# A minibinder interface on a Marinobacterium thioredoxin-like protein

The target is a thioredoxin-like fold domain-containing protein from an unclassified Marinobacterium, and its sequence may represent just one domain.

Target sequence: MLSTLLRASKKAITPALALAGAMLLSPISVQADELLRAENLQKLATEHPNEVIVLMVSADGCSFCITVKNDFLGPLQKSDGAPPIRILDLSSNKPVIDFNGESRSSTEVANALKGKFTPTILFVDGKGNHLSKKIVGVNTPEFYGYYIDEAIKESRQALN

The site consists mostly of loops. An 85-residue minibinder meets it through an N-terminal loop and a group of strands.

Starting design: QRLVATYNPKPSAKGDVREDPDGILLYDPASGRFVKIPYEEIDSRDNDHLIFPQSDGRYIILVYNDDTDDERLYLFRNGELRRIN

Predicted starting complex, target first:
């Protein structure tokens, strides 16, 4: 059974037995779920009523943005009960539908939400109101994950 | 307009920058101690701030007002803080 899933990803032979398949420690078909670019925030708000929406302001050439995505937001997205997470990619020229249903650039959306530096993490409701204090930059890296977790807790409390 | 931070260094050594409810604590290699900078001293209680450790033991602190787009730069060196813009 396990080897069947692995064989679909390899195409090669199915080796004999378990040791060839000693990949049990590695979550099998688990891809790193890619963090989604913000495309339609109004739709996202409708799909997640009464929930915090986590937005990361990101750009190319931002070395800390890679760290935030890979070490903090990616793992968070995989956790049970994770809020919706979207990237406001300032380097993209694709439009974003904002919380009012209007088509904007990523920069216009980020500015309207007070996300002017990269990385910035925003914690907003379905109208774009801040539910907790944004996290600007990575001033204290060893506490960054704790600050994200606390901001989500505070945001969820504010929605109650 | 969207501003991308001009200073994007690697973070300081773990623990060299700390914050508490009253201010920023910076490790000063010259004294071997943490020096507290109250938020009121840099007027950052109501503003964003970004801390950029430099390889030579200095710190550049950007304080940014979202409403006015005012940017203030501070240099911390040898236990002293001064505005540089």

Initially, binder L50, L62 and Y64 rest on target F117, while binder aspartates pair with target K114, K116 and K134. Every structure here is predicted, and every verdict on binding is computed from those structures rather than measured. Each round edits the binder and compares the result with the working design, the best so far.

## The binder's N-terminal loop

Round 1 makes P9→H + K14→P, and engagement with the target likely fades sharply. In the starting loop, P9 has no stable contact and K14 only grazes target E142. The variant cannot be placed with confidence. Moving a proline could reshape the loop, but the contacts offer no explanation.

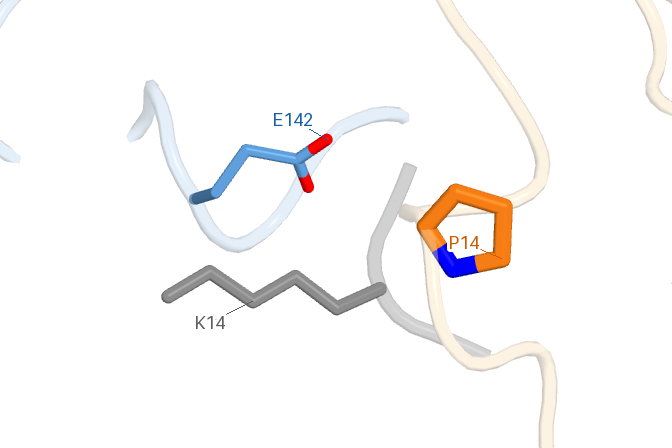
K14→P near target E142, overlaid on the earlier pose, with the old side chain gray, the new one orange and target residues blue. Here and below, any dashes link polar atoms that lie close in one sampled model; the description keeps to bonds found in a majority of the models.

Round 2 tries P9→H + E41→Q, and relative to the working design, predicted binding deteriorates greatly. Neither original loop residue holds a steady contact, and no reliable pose emerges, so the cause remains open.

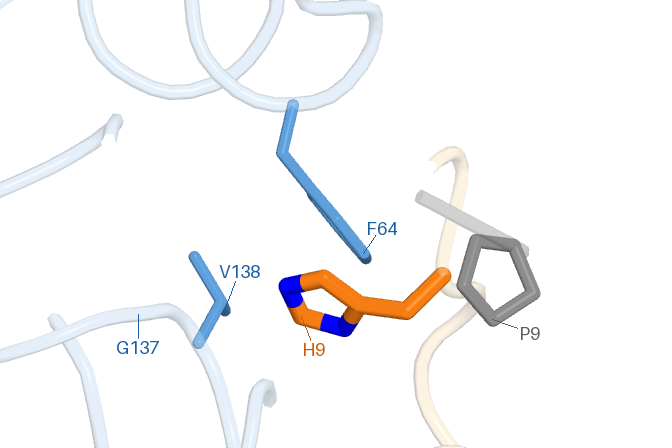
P9→H overlaid on the earlier pose, with target F64, G137 and V138.

In round 3, L3→Y + V4→Y greatly reduces predicted binding. Both original residues brush target K116, with L3 also near target F117 and V4 near target T118. Two aromatic rings may be too bulky here, although the uncertain pose cannot confirm this.

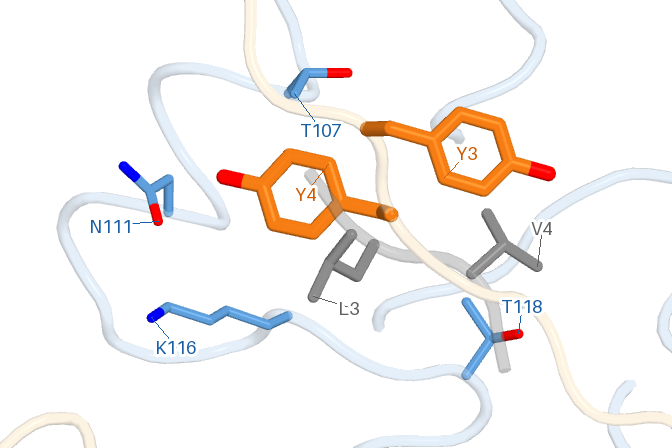
L3→Y + V4→Y with target T107, N111, K116 and T118.

After R2→A + K14→E in round 4, predicted affinity roughly holds. R2 packs against target L90 and K116 and hydrogen-bonds to target N111 and the backbone of G115 and K116. Alanine loses all of this, and E14 makes no lasting contact. The arginine therefore seems dispensable despite its many partners. With no gain, the starting sequence remains the working design.

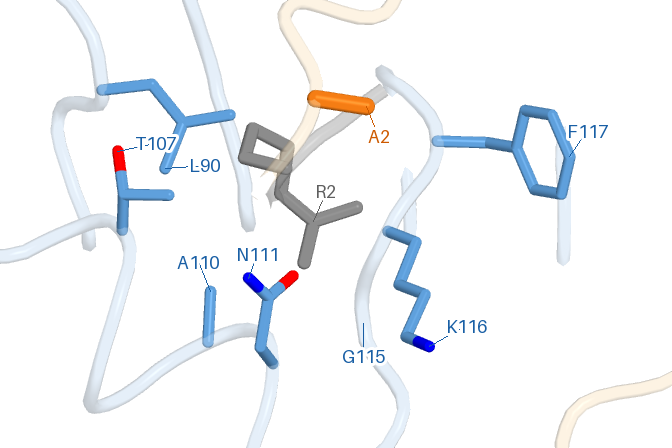
R2→A with target L90, N111, G115, K116 and their neighbours.

## The strands and loops around target F117

For N8→K + I42→L + I51→V in round 5, the affinity prediction points steeply down. N8 skims target F64 and I42 has no regular partner, whereas I51, in strand 4, packs on target N139 and hydrogen-bonds to it through its backbone. The smaller valine might weaken that packing, but no trustworthy pose is available to separate the edits.

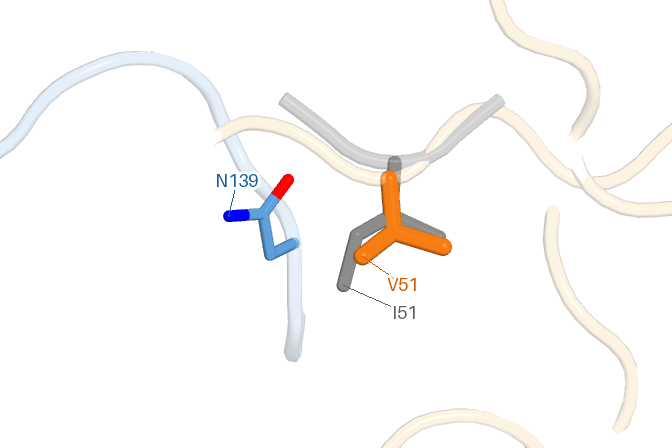
I51→V overlaid on the earlier pose beside target N139.

With L50→I + Y64→F + D67→E in round 6, engagement likely fades. I50 still packs on target F117 and V136. In strand 5, removing the tyrosine hydroxyl removes its hydrogen bond to target K116, and the ring now lies on target F117 and V136. E67 lacks the aspartate's salt bridge to target K114. As the pose shifts, binder D48 leaves target K134 and V136 and pairs with K133. The lost polar anchors plausibly explain the decline, since much of the hydrophobic packing survives.

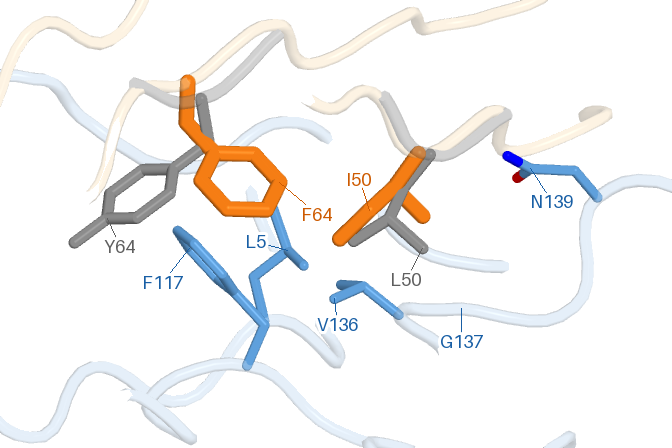
L50→I + Y64→F near target F117, V136, G137 and N139, with the old binder overlaid on the new pose.

Round 7 introduces R2→Y + K14→L + D69→P, and modelled binding deteriorates severely, leaving no dependable pose. Positions 2 and 14 tolerate replacement in round 4, which casts suspicion on D69→P. Proline cannot keep the salt bridge to target K116 and may distort strand 6, though the bulky Y2 could also contribute.

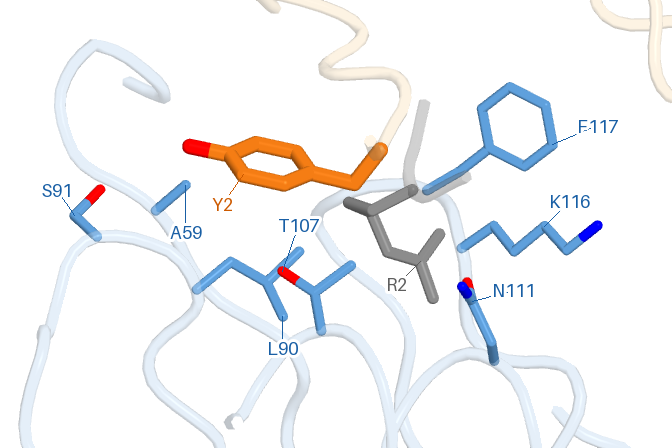
R2→Y with target L90, N111, K116, F117 and nearby residues.

The effect of R2→Q + P11→F + L62→Y in round 8 is to cut predicted binding heavily. Besides replacing the arginine, this puts large rings where P11 meets target F64 and where binder L62 meets target F117. Crowding is a reasonable inference, but the placement is too uncertain to show it.

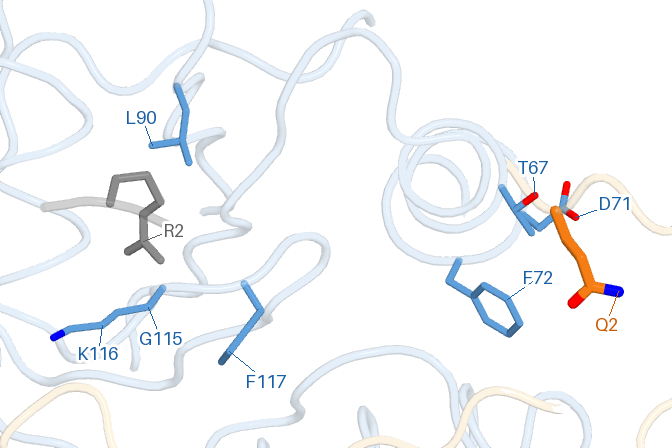
R2→Q overlaid on the earlier pose, with target L90, G115, K116 and F117 among the residues drawn.

## The binder's loops and first strand

As a result of P9→H + D66→N + D67→E in round 9, predicted affinity increases. Unlike the proline, H9 engages the target: it forms a backbone-to-backbone hydrogen bond with T118, packs along G137, V138 and N139, and hydrogen-bonds to the V138 backbone. Histidine supplies a backbone NH that proline lacks, which may help. The pose shifts, and binder P11 reaches target V138. N66 keeps its packing on target K114 but gives up the salt bridge to K134, while E67 retains one to K114.

Because P9→H also appears in rounds 1 and 2, and D67→E in round 6, the benefit seems to depend on the combination. All three edits enter the working design.

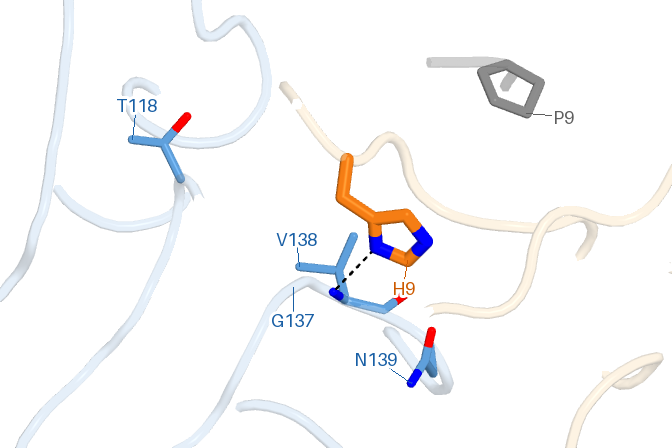
P9→H with target T118, G137, V138 and N139, the old binder overlaid on the new pose.

Round 10 brings E19→Q + L50→M, and the affinity forecast drops sharply. E19, in strand 1, is only in glancing contact with target N139 and T140, while L50 sits on target F117 and V136. Flexible methionine may fit that patch less well than a branched side chain, but no clear pose supports the idea.

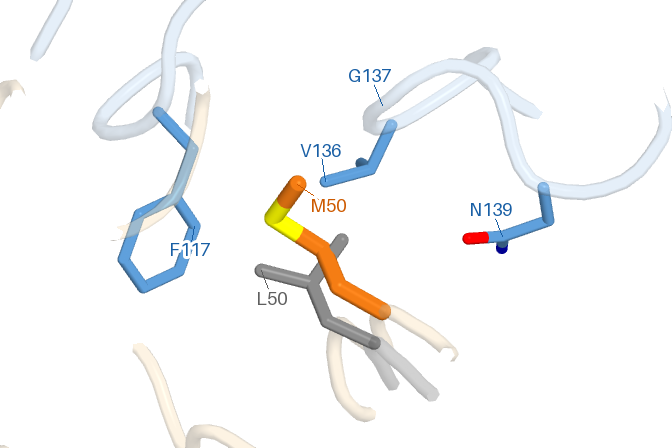
L50→M with target F117, V136, G137 and N139.

With Y7→R + E19→F in round 11, engagement likely intensifies. Y7 hardly reaches target T118, whereas R7 hydrogen-bonds to it through the backbone and packs on target F117, suggesting that the gain here concerns loop placement more than charge. F19 lays its ring against target N139 and T140, turning a marginal contact into packing. Elsewhere, binder K14 packs on target E142, the G15 backbone regains its hydrogen bond to E142, and binder N66 hydrogen-bonds to target K134. The two edits share the credit and are carried forward.

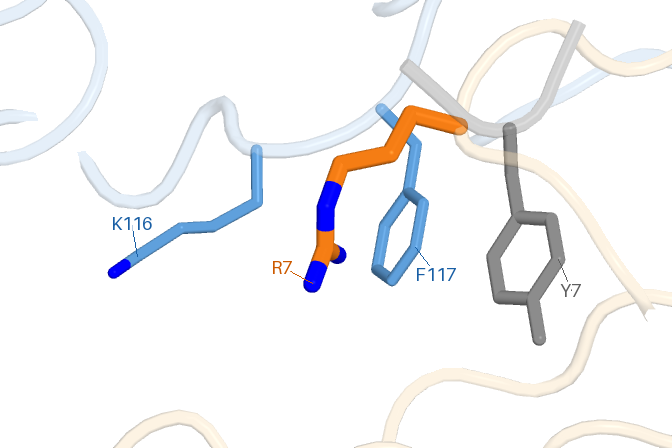
Y7→R with target K116 and F117.

Round 12 tests A13→E + K14→P, and against the working design, predicted binding deteriorates markedly. A13 has no persistent contact, and K14 lies against target E142. A new glutamate might be repelled by that acidic residue, although the complex is too poorly defined to tell.

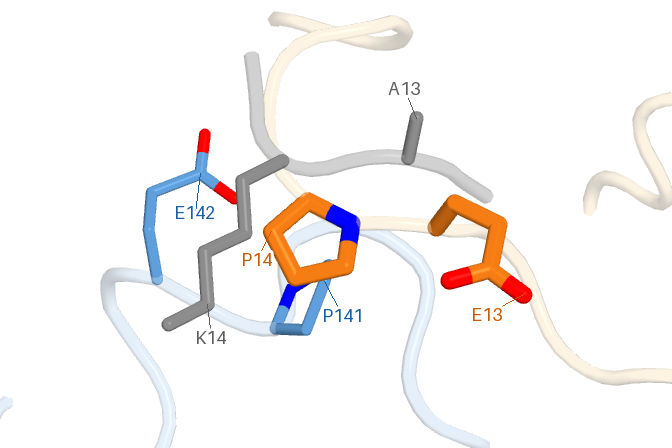
A13→E + K14→P overlaid on the earlier pose, with target P141 and E142.

What K14→P + F19→Y does in round 13 is boost predicted binding. P14 packs on target E142 as the lysine did. Y19 keeps the ring against target T140 and hydrogen-bonds to N139, so tyrosine appears well suited to this polar surface. Binder V17 also gains packing on target T140. Round 12 has the same proline on the same background, which implies that either A13→E is harmful or P14 needs Y19. Both edits join the working design.

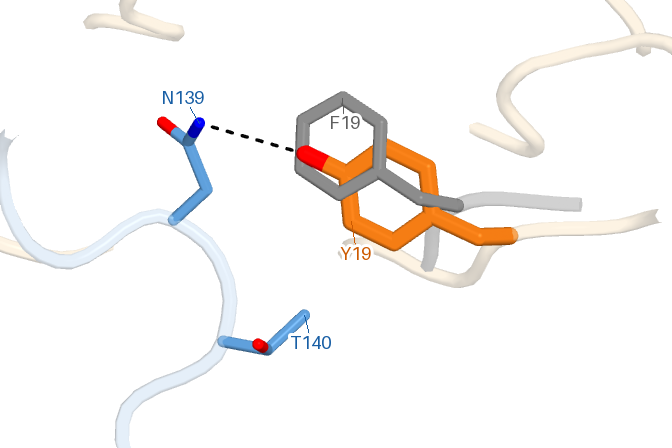
F19→Y with target N139 and T140.

## The contacts around target K114, K134 and N139

Following V17→E + N66→H in round 14, predicted affinity decreases steeply, with no credible pose. V17 packs on target N139 and T140, where a charge could be costly. N66 packs on target K114, bonds to it through the backbone and hydrogen-bonds to K134, an arrangement that histidine may not reproduce.

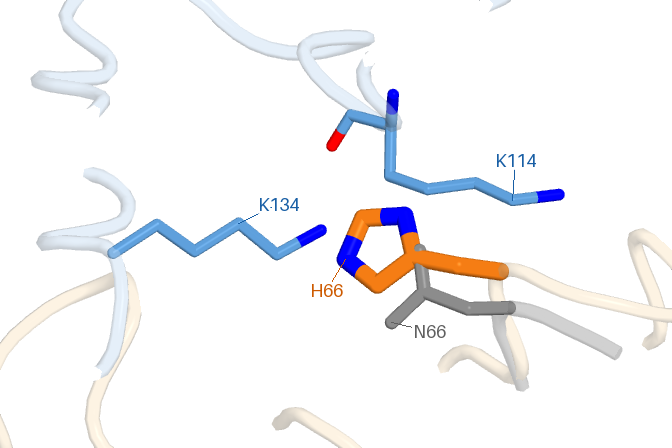
N66→H overlaid on the earlier pose, with target K114 and K134.

The prediction for D48→Y + I51→Q in round 15 is far lower. Both edits fall in strand 4. Tyrosine cannot replace the salt bridge from D48 to target K134, beside V136, and glutamine changes the side chain packed on target N139. Either could matter, as the binder's position is unresolved.

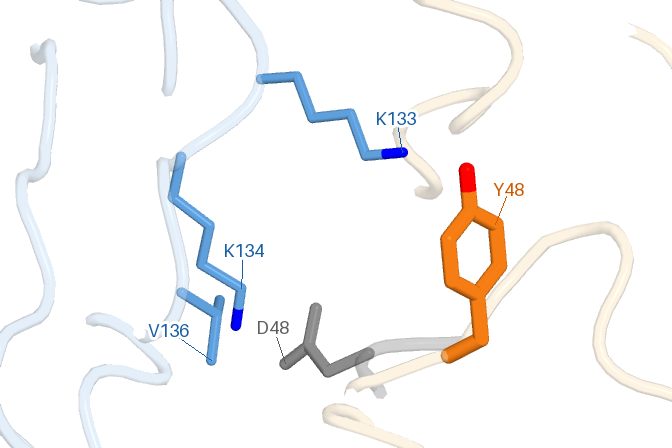
D48→Y overlaid on the earlier pose, with target K133, K134 and V136.

Under N8→V + N66→W in round 16, engagement likely fades drastically. In the working design N8 packs on target C62 and hydrogen-bonds to T118, and valine has no polar side chain to offer. Tryptophan may be too large between target K114 and K134, consistent with round 14. Both explanations are tentative without a well-defined pose.

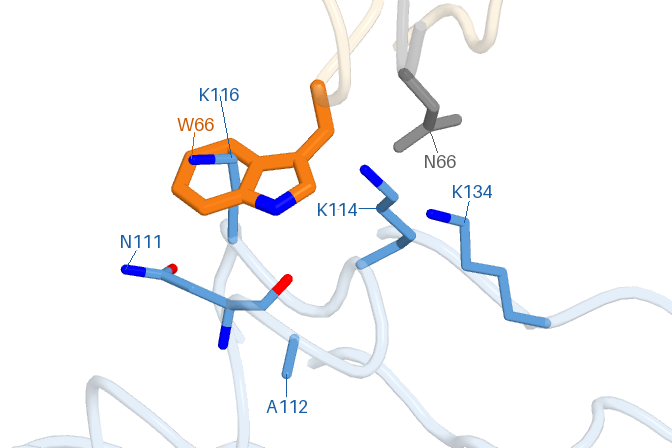
N66→W overlaid on the earlier pose, with target K114, K116, K134 and their neighbours.

## What the target asks of a binder

The best design comes from round 13 and differs from the start by Y7→R + P9→H + K14→P + E19→Y + D66→N + D67→E. Its interface is modelled with confidence, and its predicted binding is far better than the starting design's.

Final design: QRLVATRNHKPSAPGDVRYDPDGILLYDPASGRFVKIPYEEIDSRDNDHLIFPQSDGRYIILVYNNETDDERLYLFRNGELRRIN

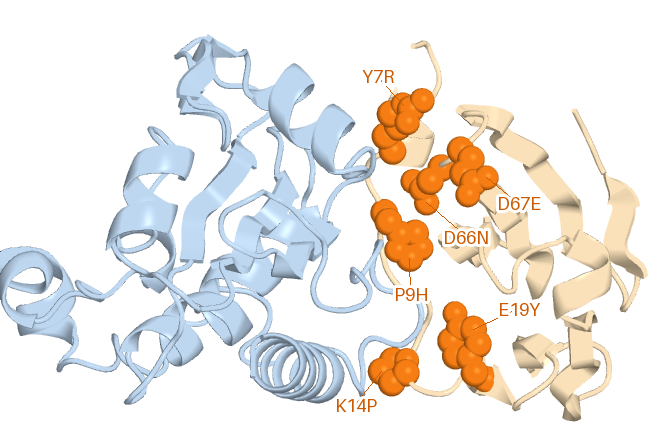
The final complex, with the target pale blue, the binder pale orange and side chains that differ from the start as orange spheres.

The predictions favor a binder loop whose backbone pairs with target T118, here through R7 and H9, with polar N8 between them and compact P11 against target F64, V138 and P141. Along target N139 and T140 they favor hydrophobic V17 and an aromatic residue at 19, tyrosine in the best design. The backbones of binder H49 and I51 also bond to target N139, while binder P14 and G15 meet target E142.

Binder L50, L62 and Y64 provide hydrophobic cover for target F117. Around it, the preferred designs offer small acidic or polar partners to the target's lysines: D48 to K134, D69 to K116, and N66 to K114 and K134. Binder R2 appears unnecessary, and E67 has no steady contact in the final model.

The predictions argue against large rings at binder positions 3, 4, 11, 48, 62 and 66, glutamate at 13 or 17, proline at 69, and replacing L50 or I51. Each warning comes from combined edits, so it is provisional: H9 and P14 both occur in poorly ranked variants as well as in the best design.